The target is a DUF1579 domain-containing protein from Cytophagales.

Target sequence: MKNVKLTLLLTLIMTVTVIATNAQTQANPCDSDKVHEFDFWIGEWDVYKFGTDTLVGHNIITAVAGGCALTENWTGGGSIGNSINKYNFAKGKWQQMWVDNSGATLLIEGGYEDGKMIMENEQPRRDGKGKVKNKITWYNNSDGTVRQFWQQSIDGGKTWVVAFDGHYKKVKGSQ

Starting minibinder sequence: SEERAEELREEILDQMGRFISQVSGGELSPEEGRRVAAEMSPEELLKFKNELNIPPSPEQYEYLELLR

Every structure and outcome here is a computed prediction, not an experimental result.

The first candidate is N53F+Y61L. Binder loop residue N53 lies against target R125 and R126, hydrogen-bonding to R126 and the P124 backbone. Binder Y61, in helix 4, rests on target G78 and S79 and bonds to N101. Does this candidate retain, exceed or fall short of the starting design's predicted binding?

It falls far short, with no reliable pose. Neither new side chain can hydrogen-bond, which may explain the loss, though their effects cannot be separated.

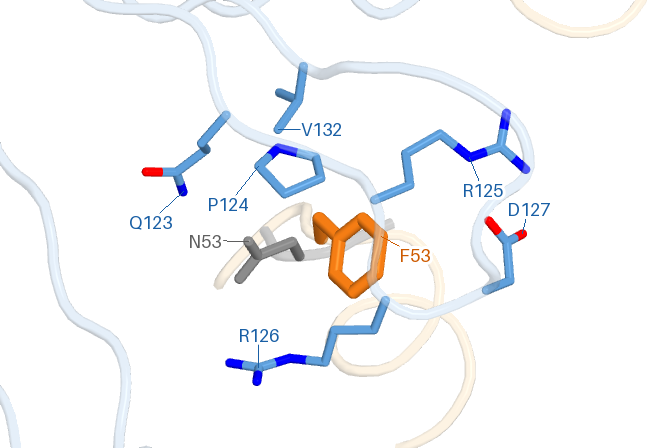
Binder N53F near target P124, R125 and R126, with the old side chain gray, the new one orange and target residues blue. Throughout, dashed lines are the polar contacts of just the one model drawn; some don't hold up in repeat predictions, and the text doesn't count them.

Q15D+N53G changes the same loop residue along with helix 1's Q15, which bonds to the target's V162 backbone. Would dropping this candidate mean missing a better predicted binder?

No, predicted binding declines sharply, and no clear pose emerges. Aspartate is shorter than glutamine and cannot donate that bond, while glycine has no side chain, so two anchors probably disappear.

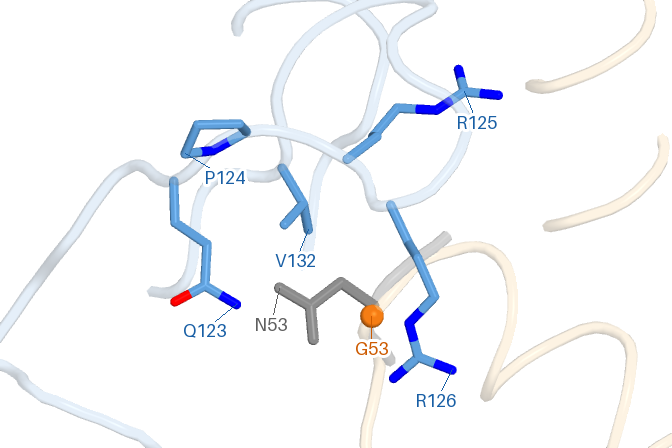
Binder N53G near target P124, R125 and R126.

In P56M+E59Q+Y61F, loop residue P56 starts against target S102, helix 4's E59 has no steady partner, and Y61 has its bond to target N101. Is predicted binding worse or better?

Better, and this becomes the current lead. F61 spreads across target G78, S79, D100, N101 and S102, while M56 only grazes S102 and Q59 brushes A163. Without its hydroxyl, the ring may sit more snugly on these small and polar residues, although all three mutations share the credit.

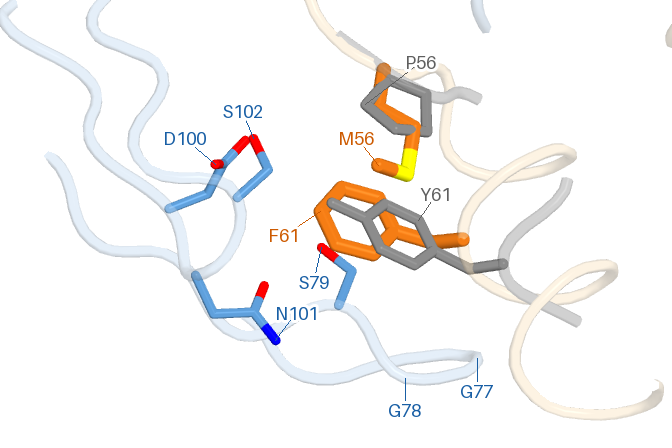
Binder Y61F and P56M near target G78, S79 and D100 to S102.

Q15V+R18V replaces two helix 1 residues that lean on target V161, with Q15 also bonding to the V162 backbone. Is predicted binding lost relative to the current lead?

Yes, it declines. Both valines still touch V161, but the V162 bond goes, and nearby binder residues F19, Q22 and V23 each lose a contact. Short, branched valine favors helices poorly and may leave this one less well seated.

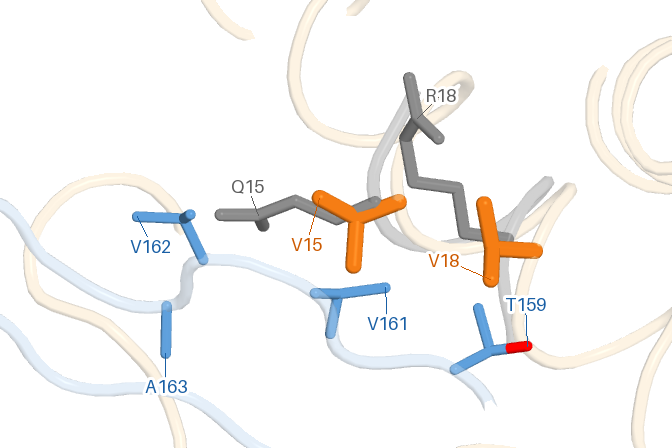
Binder Q15V and R18V near target V161 and V162.

Next is E11R+Q22R+E65D. In helix 1, E11 forms a salt bridge with target K49, and Q22 lies against target I154 and D155, bonding to the I154 and T159 backbones and the T159 side chain. Helix 4's E65 touches target G78. Do the predictions suggest avoiding this combination?

Yes, modelled binding drops steeply, leaving no dependable pose. R11 would put a positive charge beside a lysine, and arginine probably cannot reproduce Q22's bonds.

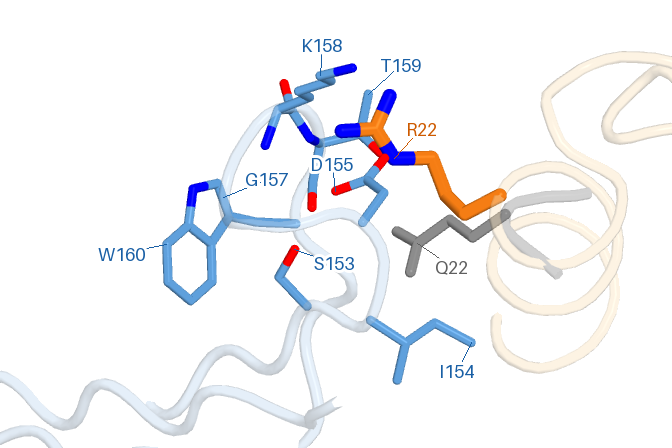
Binder Q22R near target I154, D155 and T159.

F19W+N53W+P55D alters helix 1's F19, which contacts target Q152, I154 and V161; N53, which engages target Q123 through R126; and loop residue P55, which rests on target W150. Is it predicted to match, beat or trail the current lead?

It trails by a wide margin and finds no convincing pose. The tryptophans may be too bulky, and aspartate puts a charge where proline offered a rigid, nonpolar partner for an aromatic ring.

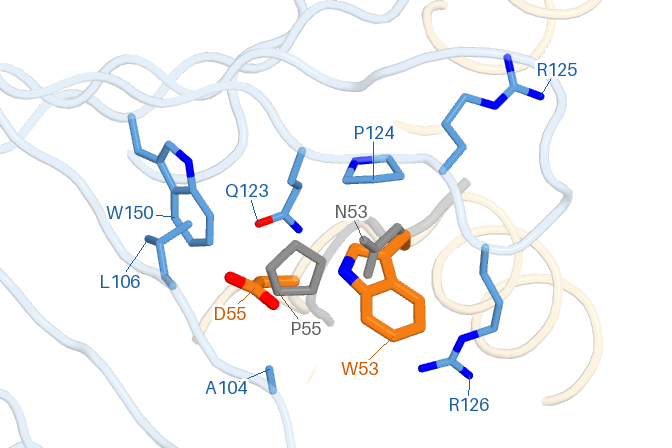
Binder N53W and P55D near target Q123 to R126 and W150.

Q22F+L52H+I54S replaces the hydrogen-bonding Q22, helix 3's L52, which touches target R125 and I154, and the loop's I54, which touches target V132. Would discarding it sacrifice a better predicted binder?

No, computed binding is far weaker, with no trustworthy placement. The likely problem is mismatched chemistry: a nonpolar ring replaces a polar anchor, while two hydrophobic contacts turn polar.

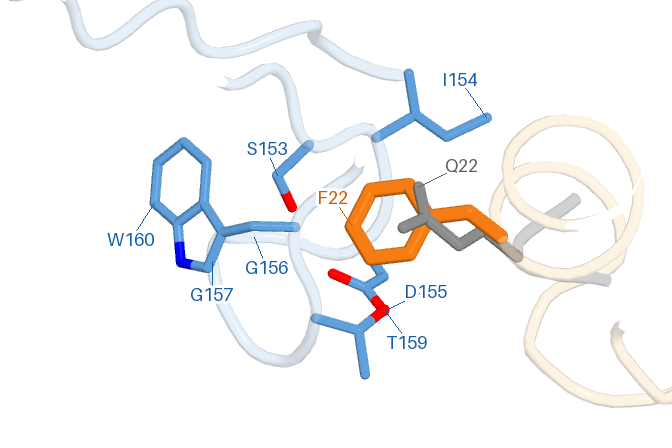
Binder Q22F near target I154, D155 and T159.

F19M+N53F changes the ring lying on target Q152, I154 and V161, and the asparagine bonded to target P124 and R126. Does predicted binding improve or worsen?

It worsens greatly, and the model cannot place the binder reliably. Flexible methionine may substitute poorly for a flat ring, but losing N53's side-chain bonds is a suspect shared with the other candidates mutated there.

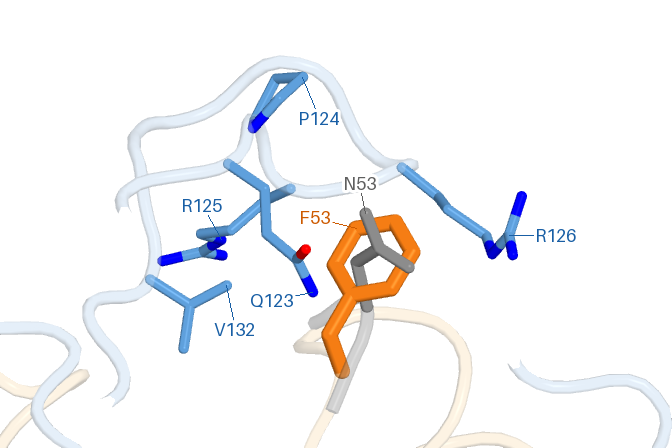
Binder N53F near target Q123 to R126.

I12F+Q22R+N50W combines changes to helix 1's I12, which has no steady target contact; Q22, with its bonds to target I154 and T159; and helix 3's N50, whose backbone bonds to target R126. Does it lose predicted binding?

Yes, heavily. F12 finds no partner, and W50 keeps the backbone bond while also touching target G103 and R126. R22 still touches I154 but makes none of glutamine's hydrogen bonds, and binder V23 and L52 lose I154. New bonds elsewhere apparently cannot compensate for this loosened grip.

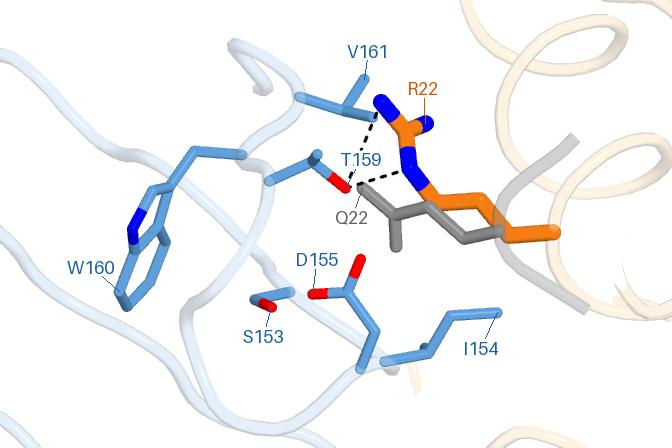
Binder Q22R near target I154, D155 and T159.

L45I+L67A changes leucines in helices 3 and 4, neither in steady contact with the target. On predicted binding, should it be avoided?

No, it boosts predicted binding and becomes the current lead. Neither new residue makes steady target contact. Binder I54 shifts from target V132 to I154, which binder L52 leaves, and P55 gains contact with target N134 and a backbone bond to Q152. The effect seems indirect, perhaps through the binder's own packing.

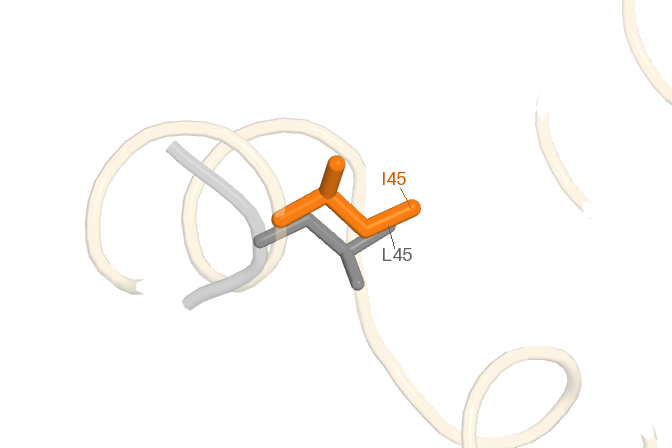
Binder L45I, with no target residue close enough to be drawn.

E11A+Q22E+E65Q changes the salt-bridge partner of target K49, the glutamine bonded to target I154 and T159, and E65, which now just brushes target G77. Does it retain, exceed or fall short of the current lead's predicted binding?

It falls far short, in a different pose. A11 has no steady partner, E22 bonds to the target's G77 backbone, and Q65 moves over to target Q152, I154 and V161. Losing the salt bridge and Q22's hydrogen-bond donor together plausibly unseats helix 1.

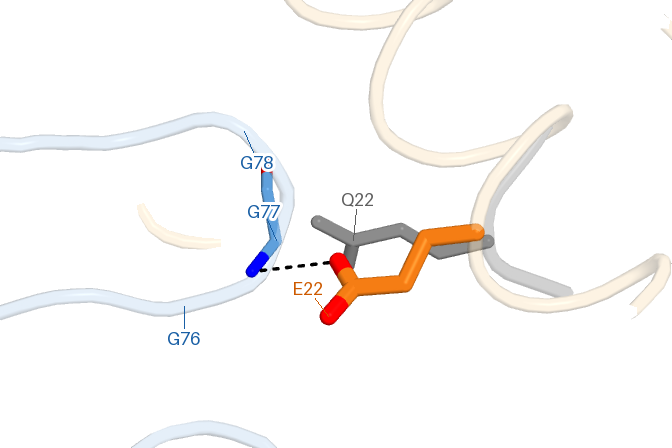
Binder Q22E near target G76, G77 and G78.

In V23A+N50S+F61Y, helix 1's V23 starts against target I154, N50 bonds through its backbone to target R126, and F61 covers target G78, S79 and D100 through S102. Would setting it aside mean overlooking a better predicted binder?

No, predicted binding declines. S50 keeps the backbone bond, but A23 scarcely reaches I154. Y61 bonds to D100 and S102 while losing G78 and N101. The new hydrogen bonds seemingly do not repay the lost packing.

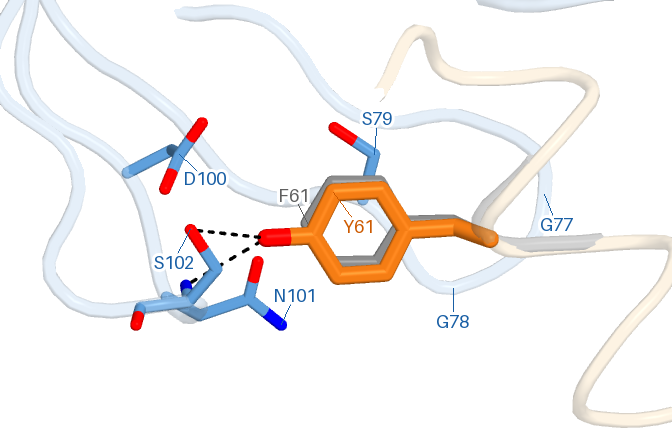
Binder F61Y near target G78, S79 and D100 to S102.

Q22T+N53W+E65M changes Q22 at target I154 and T159, N53 at target Q123 through R126, and E65 at the edge of target G77. Is modelled binding better or worse?

Much worse, with no credible pose. Threonine is probably too short to make Q22's bonds and tryptophan too large to mimic N53, so both amide anchors would go at once.

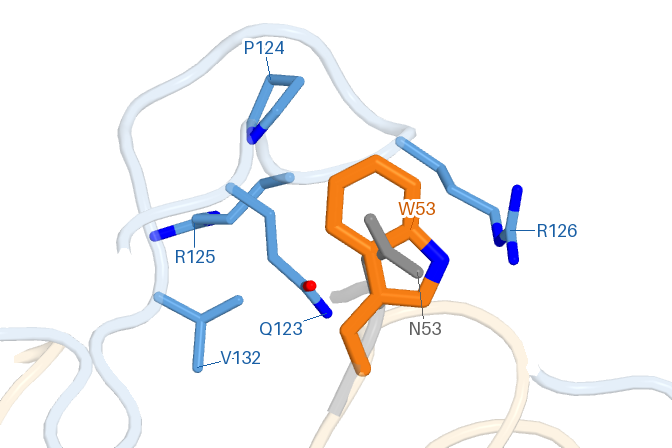
Binder N53W near target P124, R125 and R126.

K49L+Q60M+E62Q changes the binder's own K49 in helix 3 and Q60 in helix 4, neither with a steady target contact, plus E62, which touches target G77 and shares a backbone bond with it. Is predicted binding lost?

No, it is gained, making this the current lead. L49 and M60 have no steady partners, and Q62 still touches G77 without the bond. Binder S57 gains target W150, while N53 and F61 lose some packing. These contacts do not clearly explain the gain, though leucine and methionine may help stabilize their helices.

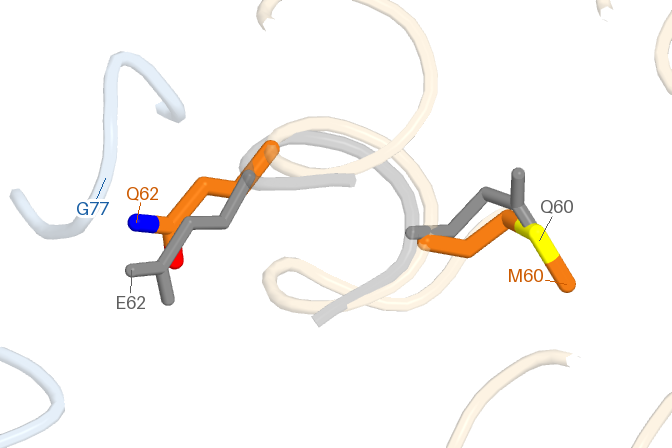
Binder E62Q and Q60M, with target G77.

M56W+F61N replaces M56, which lightly touches target D100, S102 and W150, and F61, which lies over target G78, S79, N101 and S102. Do the predictions argue for avoiding it?

Yes, computed binding drops. W56 rests on S102, and N61 bonds to S79 and N101 but lies against only S79. As with tyrosine, added hydrogen bonds seem a poor trade for phenylalanine's coverage, though W56 may contribute.

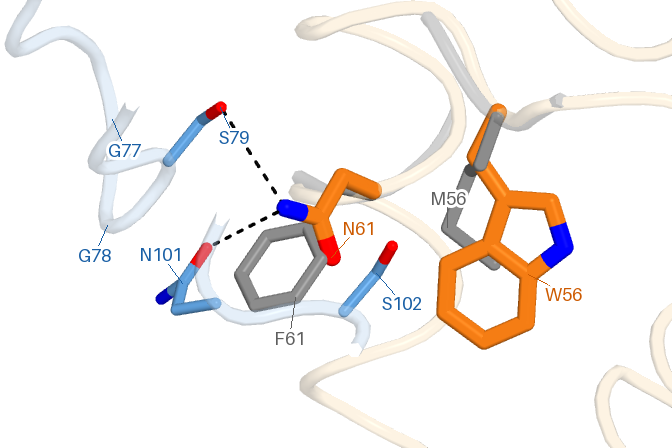
Binder F61N and M56W near target G78, S79, N101 and S102.

The best design overall carries L45I+K49L+P56M+E59Q+Q60M+Y61F+E62Q+L67A and is predicted to bind far better than the start.

Final minibinder sequence: SEERAEELREEILDQMGRFISQVSGGELSPEEGRRVAAEMSPEEILKFLNELNIPMSPQMFQYLELAR

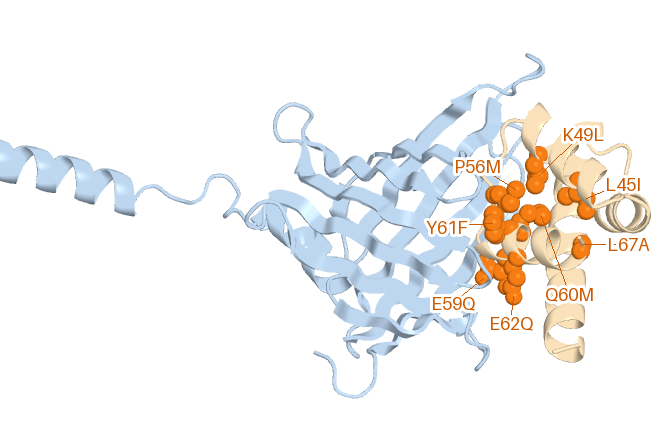
The final complex, with the target pale blue, the binder pale orange and side chains that differ from the start as orange spheres.

For this target, the predictions favor keeping two binder amides: Q22 against target I154 and T159, and N53 against target P124 and R126. Every candidate replacing either fares far worse, although always with other mutations present. Helix 1 also appears to want acidic E11 for target K49, Q15 for the V162 backbone, long R18 over V161, and hydrophobic F19 and V23 around I154.

Further along the binder, the predictions favor nonpolar L52, I54 and P55 against target R125, I154 and W150 respectively, P58 against W74 and F164, and phenylalanine at 61 over G78, S79, N101 and S102. They disfavor bulky or charged replacements for the amide anchors, shortened side chains along helix 1, and trading hydrophobic packing for polar contacts. Predicted gains come from candidates that leave the anchors intact and adjust helix 4 and positions with little or no target contact.